Shaping a minibinder against TfoX

We begin with a helical minibinder of 73 residues, which lays its first and third helices across a loop-rich surface of the competence protein TfoX from Thalassobaculum.

Here is the target: MARAPKTPPIPPDARAVLGRFETRGPVRSRPMFGGHGVWCDDRFVAIVFRGVLYLKVDGETRPLFEAAGCSPFRMSADRPSRLAFYTLPAGVNAGSDDLEPWLDRALDAAST

And here is the starting design: NPIPPGSEAGIVARIVRDSIEDVRAMVSDPANREELDRLSRMLNRVERSRGLSEDELLDRLEEIPERLIKIMQ

Predicted complex (target, then binder):
């Protein structure tokens, strides 16, 4: 008897955004953190957790995400995670003209 | 297990334990497998600890995800 998957599939909207990373290099995902960890060109660029996509930030890009009203990744309701990941701005998705800079910022923030 | 499963620390501990096992299933390198064993022991110590506040538990639990990411790079 086959076991049910522990990790739900990546939702279509998140998958569409992650597909846009393909222009920058090979994309892979693996179960992690109760969701998915996502690598582009061997850089850890994103987490999908409880149906929400979070992009990697660093000290240089974090203020940009904060200024755009993005929310930090949380494993606990009490505090943001030490893992520096933020949502996309509201209204930015796979169909948005301005998605690409956010993906580039995530790649810049990720280390190899 | 002294951490209540429904508490915030319990939720994070479950996520972290499941993450260690997810990474363990993907890694064969002996040094990384030894690191995973150390992370498992660290998690076990946190889960057995007594007298820690929720914030103290979360502080200790949050050390593990960063080390997991380094293994997966």

Along helix 1, the binder's E8 hydrogen-bonds to target S76 and A77, I15 rests against target F33, F49 and M75, and S19 hydrogen-bonds to the backbone of that same F33. Along helix 3, the binder's P65 and I69 meet target F33 and L83, while E62 hydrogen-bonds to target S81 and R82.

Every structure here is modelled, and every binding outcome is a prediction drawn from those models, not a measurement. We make each candidate from the baseline, meaning the best binder so far, and compare the two. Substitutions come in pairs, so an outcome belongs to both together.

1. Should we change E to N at position 66 and M to W at position 72, predicted recognition of the target deteriorates sharply. In the baseline, E66 lies against target R82, and M72 against target M32 and W39. The candidate cannot be placed reliably, so we have no new contacts to inspect. Perhaps a rigid indole fits poorly where flexible methionine sat.

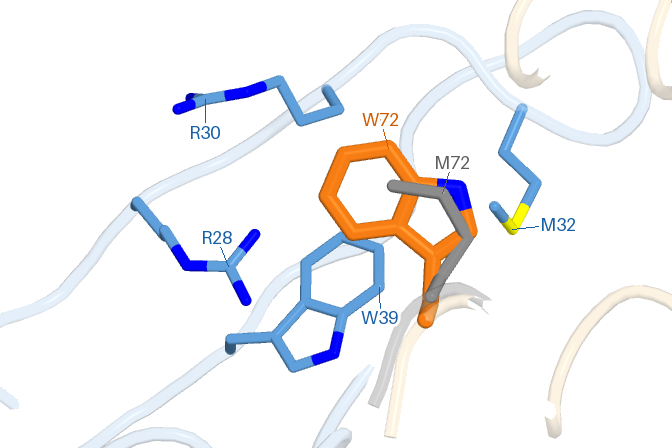
M to W at position 72, laid onto the baseline's pose near target M32 and W39, with the old side chain gray, the new one orange and target residues blue. Here and below, any dashes link polar atoms that lie close in one sampled model; the text goes by what most predictions agree on, which may be fewer bonds.

2. Under E to R at position 8 and E to G at position 62, computed binding is far worse. The two glutamates hydrogen-bond to the target loop running from S76 to R82. One substitution reverses a charge, the other removes a side chain, and no dependable arrangement emerges, plausibly because those polar anchors are disturbed.

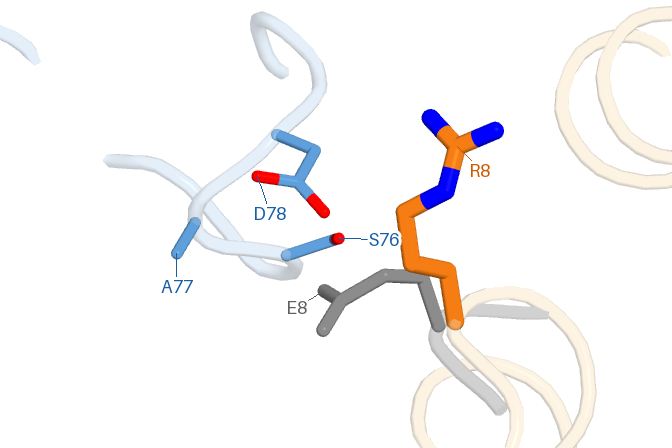
E to R at position 8, beside target S76, A77 and D78.

3. When S to L at position 19 and M to F at position 26 enter the baseline, predicted binding is greatly weakened. The binder's S19 bonds to the backbone of target F33, and its M26 touches target R30. The candidate's placement is uncertain, but leucine has no hydroxyl to offer a backbone, which may contribute.

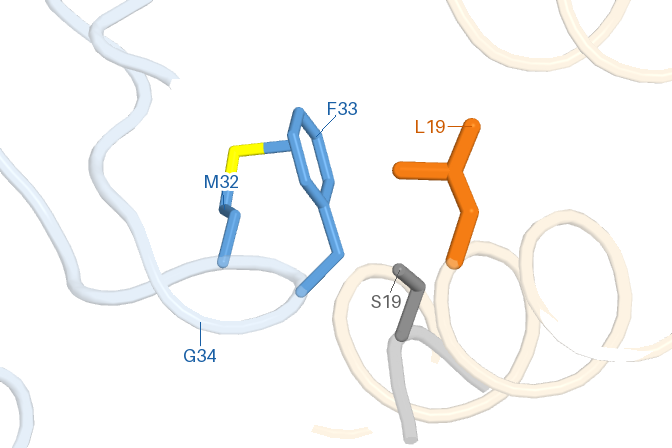
S to L at position 19, beside target M32, F33 and G34.

4. For D to T at position 22 and P to A at position 65, the prediction reads affinity-enhancing. Where D22 simply touched target P31, T22 hydrogen-bonds to its backbone and meets target M32, as the binder's S19 and V23 now do too. A65 keeps target L83 but gives up proline's contacts with F33 and M75. The new bond may help, as may replacing proline within a helix. We carry both substitutions forward.

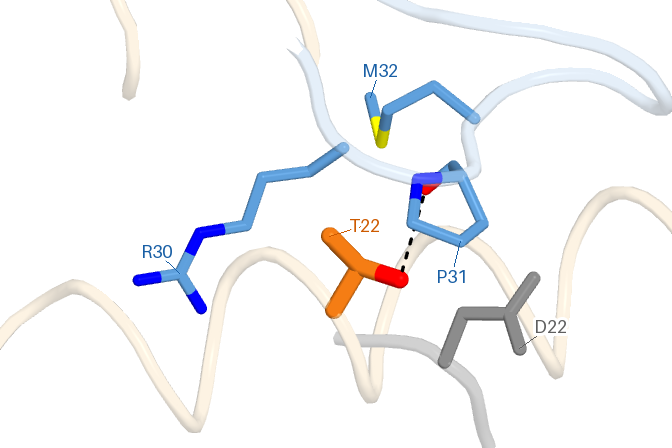
D to T at position 22, beside target R30, P31 and M32.

5. Take S to Y at position 19 and A to W at position 65. The predicted outcome is a large loss of affinity. Both original residues are small, with S19 against target M32 and F33, and A65 against target L83. We get no trustworthy placement, and I suspect these sites lack room for large rings.

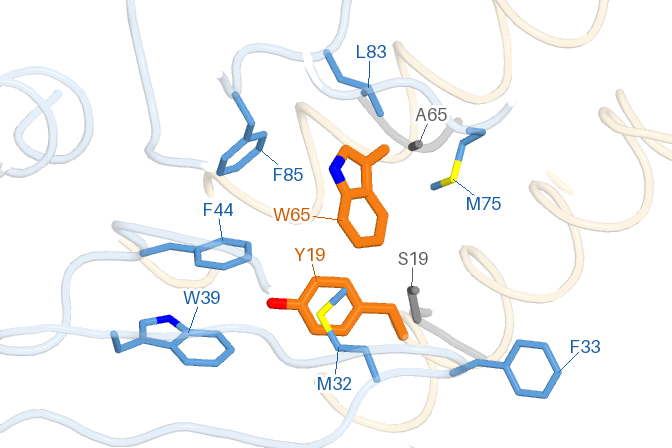
S to Y at position 19 and A to W at position 65, among target M32, F33, M75 and L83.

6. What S to I at position 19 and A to M at position 65 produce is much weaker modelled binding. M65 adds target M75 to alanine's contact with L83. But I19 touches only target M32, losing serine's bond to F33, and the binder's T22 loses its bond to target P31. Extra nonpolar contact apparently cannot replace those backbone hydrogen bonds.

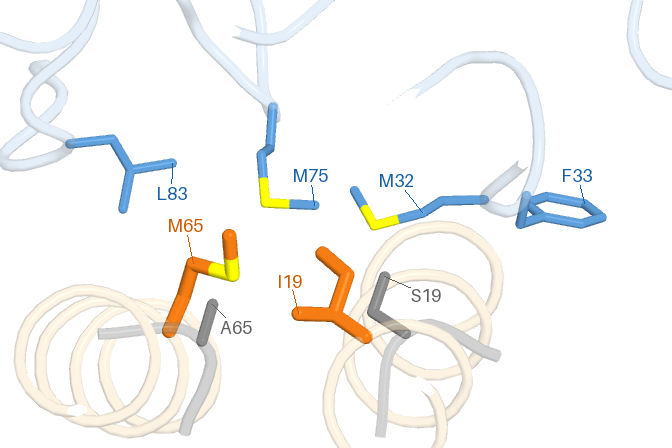
A to M at position 65 and S to I at position 19, with target M32, F33, M75 and L83.

7. Should we change V to E at position 23 and L to A at position 58, recognition is expected to fall steeply. Position 23 trades contact with target M32 for a salt bridge to R30, while A58 scarcely reaches target S76 and R79, where leucine rested. The binder shifts, and its T22 loses the bond to target P31. The salt bridge seems poor compensation.

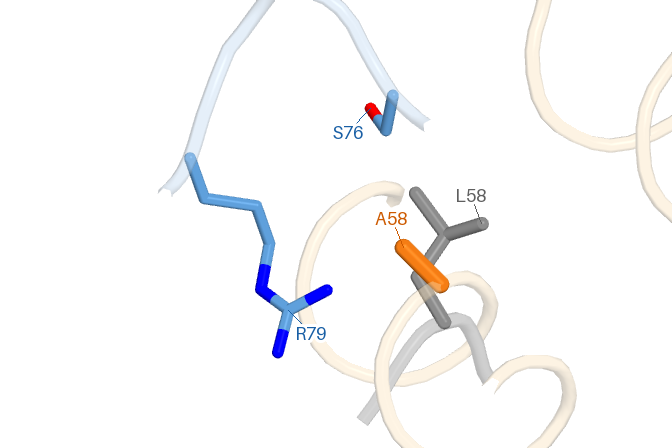
L to A at position 58, beside target S76 and R79.

8. Under I to Y at position 15 and R to A at position 48, predicted binding is better. Y15 keeps isoleucine's contacts with target F33 and G34 and adds F49, bringing an aromatic ring among aromatic neighbours. Position 48, on helix 2, has no consistent target contact before or after. Tyrosine is thus the easier explanation, though we cannot separate the two. Both join the baseline.

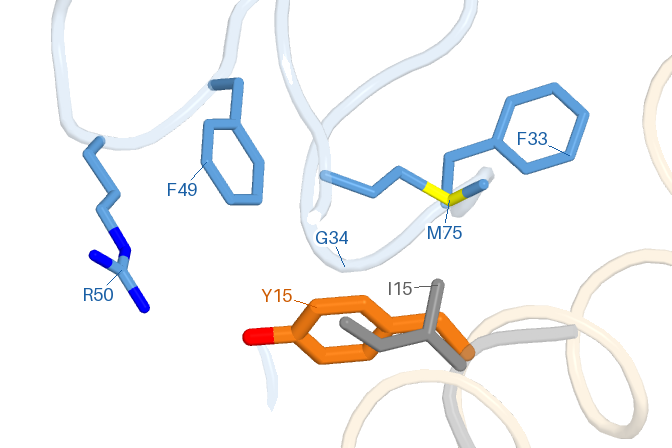
I to Y at position 15, beside target F33, G34 and F49.

9. When we introduce G to D at position 6 and L to Y at position 58, computed binding is essentially unchanged. D6 gains a contact with target A2 that glycine lacked, and Y58 lies against target S76 and R79 as leucine did. Position 58 may tolerate another large side chain, but we keep the baseline.

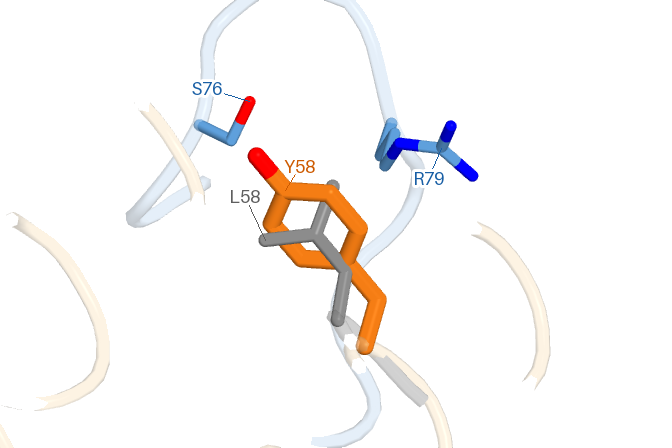
L to Y at position 58, beside target S76 and R79.

10. For V to W at position 12 and S to Y at position 19, the prediction is strongly affinity-reducing. Valine touched only target M75, whereas W12 also bonds to its backbone and reaches target F33, F49 and F73. Yet the binder moves, and Y19 lacks serine's bond to target F33. Tyrosine's hydroxyl presumably sits too far out to serve.

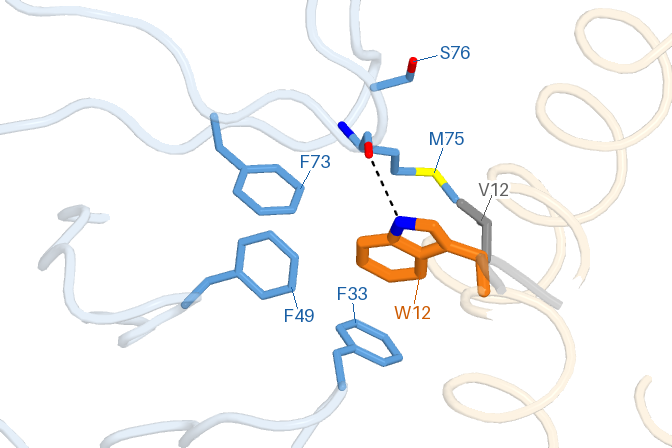
V to W at position 12, among target F33, F49, F73 and M75.

11. Consider D to Y at position 59 and A to Y at position 65. The computed outcome is a large drop in affinity. Y59 touches target R79 and R82 but forfeits aspartate's salt bridge to R82. Y65 keeps target F33 and exchanges L83 for M75, while the binder's E8 loses its bonds to target S76 and A77. Added bulk may be unsettling distant contacts.

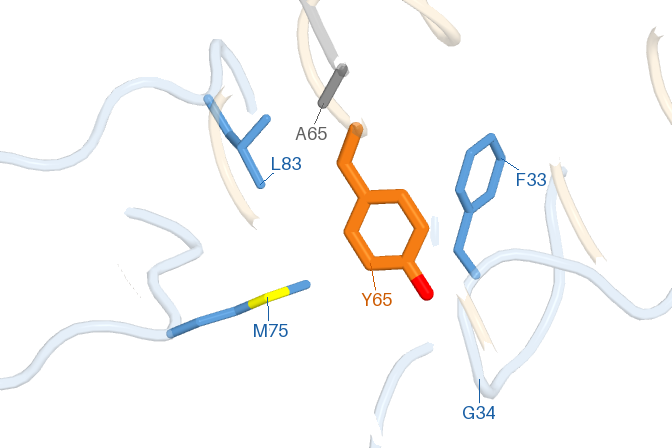
A to Y at position 65, near target F33, M75 and L83.

12. What we get from A to L at position 65 and I to F at position 69 is weaker predicted binding. Both positions keep their partners, with L65 adding target M75 and F69 adding target F73. However, the binder's E8 leaves target S76 and A77 for a salt bridge with R50. Filling the hydrophobic patch further seems to cost polar contacts elsewhere.

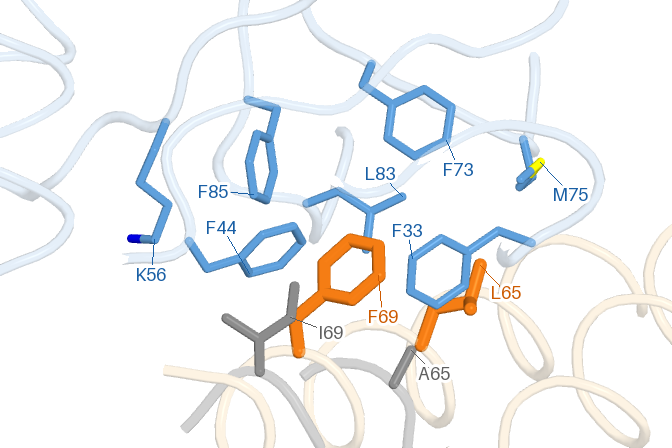
I to F at position 69 and A to L at position 65, among target F33, F44, F73, M75 and L83.

13. Should we change Y to W at position 15 and E to Y at position 62, modelled recognition deteriorates greatly. W15 loses target F49 and bonds to the backbone of target P5. Y62 hydrogen-bonds to target R50 in place of glutamate's partners, S81 and R82. The binder settles differently, suggesting that the original contacts help set its position.

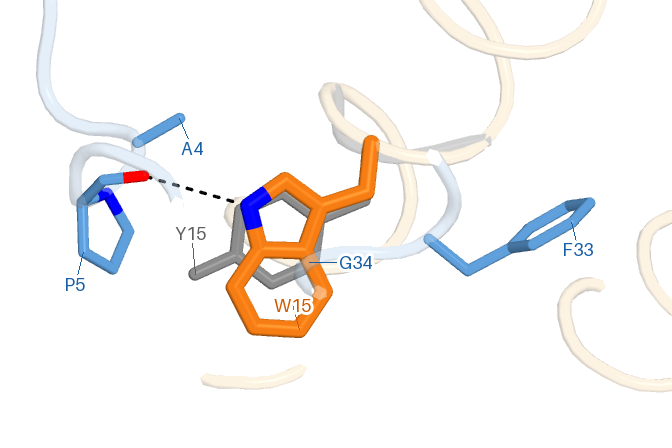
Y to W at position 15, with the old binder laid onto the new pose, near target P5, F33 and G34.

14. Under Y to F at position 15 and A to I at position 65, expected binding is much worse. F15 retains target F33 and G34 but swaps F49 for P5. I65 adds target M75, and the binder's E8 again loses its bonds to target S76 and A77. We cannot blame the missing hydroxyl specifically, because position 65 also grows.

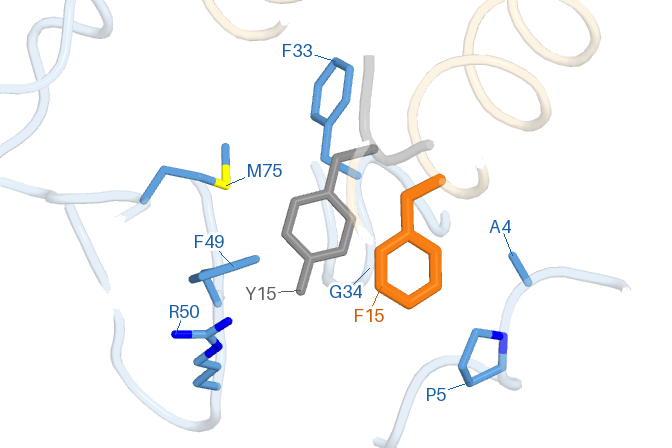
Y to F at position 15, near target P5, F33, G34 and F49.

15. When M to V at position 26 and A to Y at position 65 are introduced, predicted binding weakens severely. Methionine reached target W39, while the shorter valine only grazes target R30. Y65 adds target M75, but the binder's T22 and V23 both lose target M32, and T22's backbone bond goes too. This end of helix 1 appears less well seated.

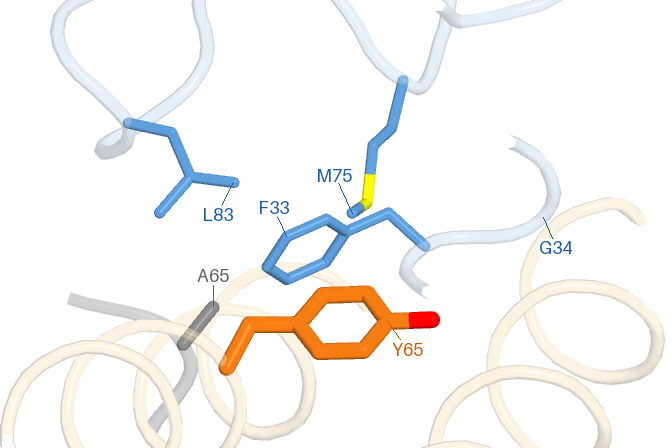
A to Y at position 65, beside target F33, G34, M75 and L83.

16. For M to E at position 26 and E to W at position 63, the computed verdict is sharply reduced affinity. E26 exchanges target W39 for salt bridges with R28 and R30, and W63 touches target R82 as glutamate did. The binder's Q73 loses target T112. These contacts do not readily explain so large a decline.

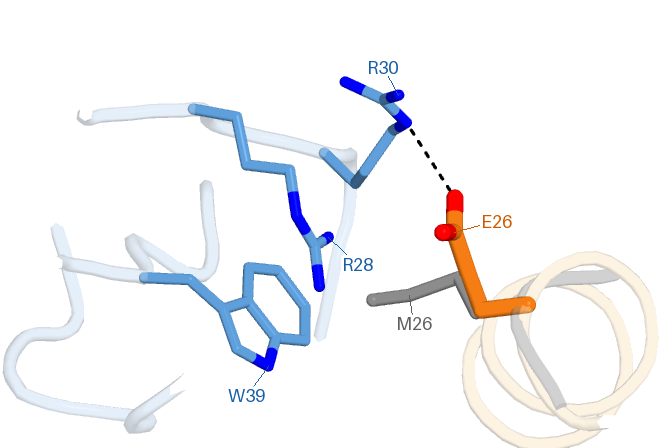
M to E at position 26, near target R28, R30 and W39.

17. Take Y to W at position 15 and L to A at position 68. The predicted outcome is a heavy loss of affinity. W15 keeps tyrosine's partners and adds target M75, but A68 no longer reaches target F33, and the binder's M72 loses target M32. Uncovering F33 may matter, although tryptophan could share the responsibility.

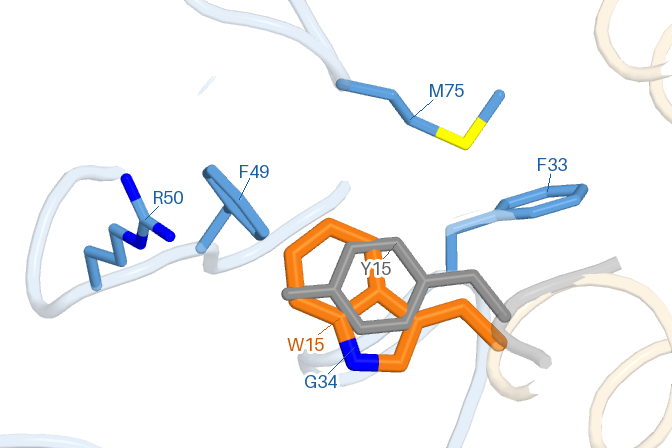
Y to W at position 15, among target F33, G34, F49 and M75.

18. What D to Y at position 59 and Q to L at position 73 produce is far weaker computed binding. Y59 lies against target S76, R79 and R82 without the former salt bridge, and L73 leaves target T112 for F44 and K56. The binder shifts, and its E8 loses target S76 and A77. The new contacts may draw it away from its polar anchors.

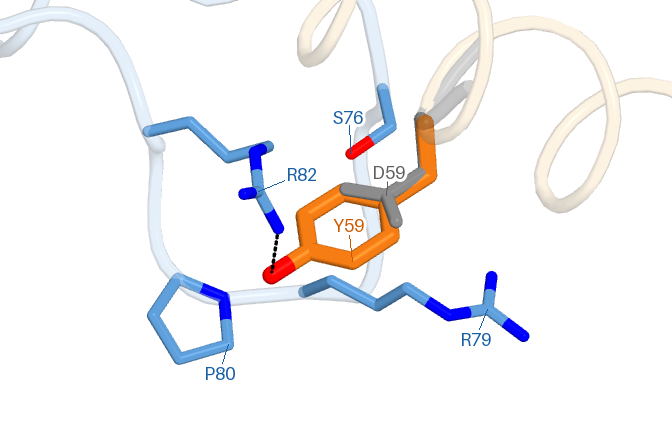
D to Y at position 59, with the old binder laid onto the new pose, near target S76, R79 and R82.

The best design overall is candidate 8, which carries D to T at position 22, P to A at position 65, I to Y at position 15 and R to A at position 48. It is predicted to bind far better than the start, and its interface is modelled with confidence.

Here is its sequence: NPIPPGSEAGIVARYVRDSIETVRAMVSDPANREELDRLSRMLNRVEASRGLSEDELLDRLEEIAERLIKIMQ

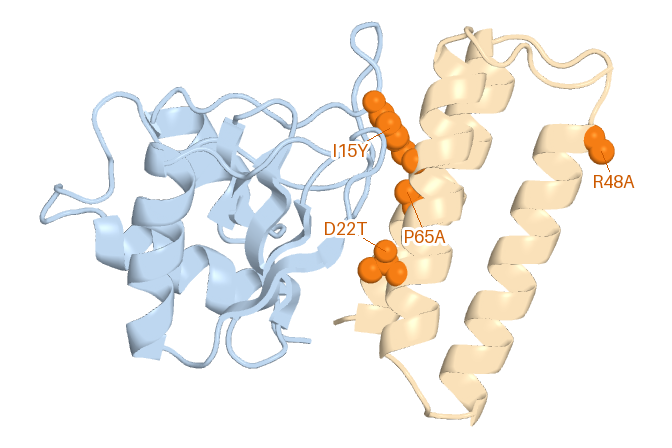
The whole final complex, with the target pale blue, the binder pale orange and side chains that differ from the start as orange spheres.

So what does this target want? The predictions favor a fitted hydrophobic surround for target F33: tyrosine at binder position 15, alanine at 65, leucine at 68 and isoleucine at 69. Beside it, they favor small hydroxyl-bearing residues, S19 and T22, that bond to the target backbone, with the binder's nonpolar V23, M26 and M72 covering target M32 and W39. Along the target loop from S76 to R82, they favor keeping the binder's acidic E8, D59 and E62, and a substantial side chain at 58.

They argue against enlarging binder positions 19 or 65, placing tryptophan at 15, trimming the leucines at 58 or 68, and trading nonpolar contacts at 23 or 26 for salt bridges. Each preference is inferred from paired substitutions, but together they suggest avoiding new contacts that come at the price of the existing hydrogen bonds.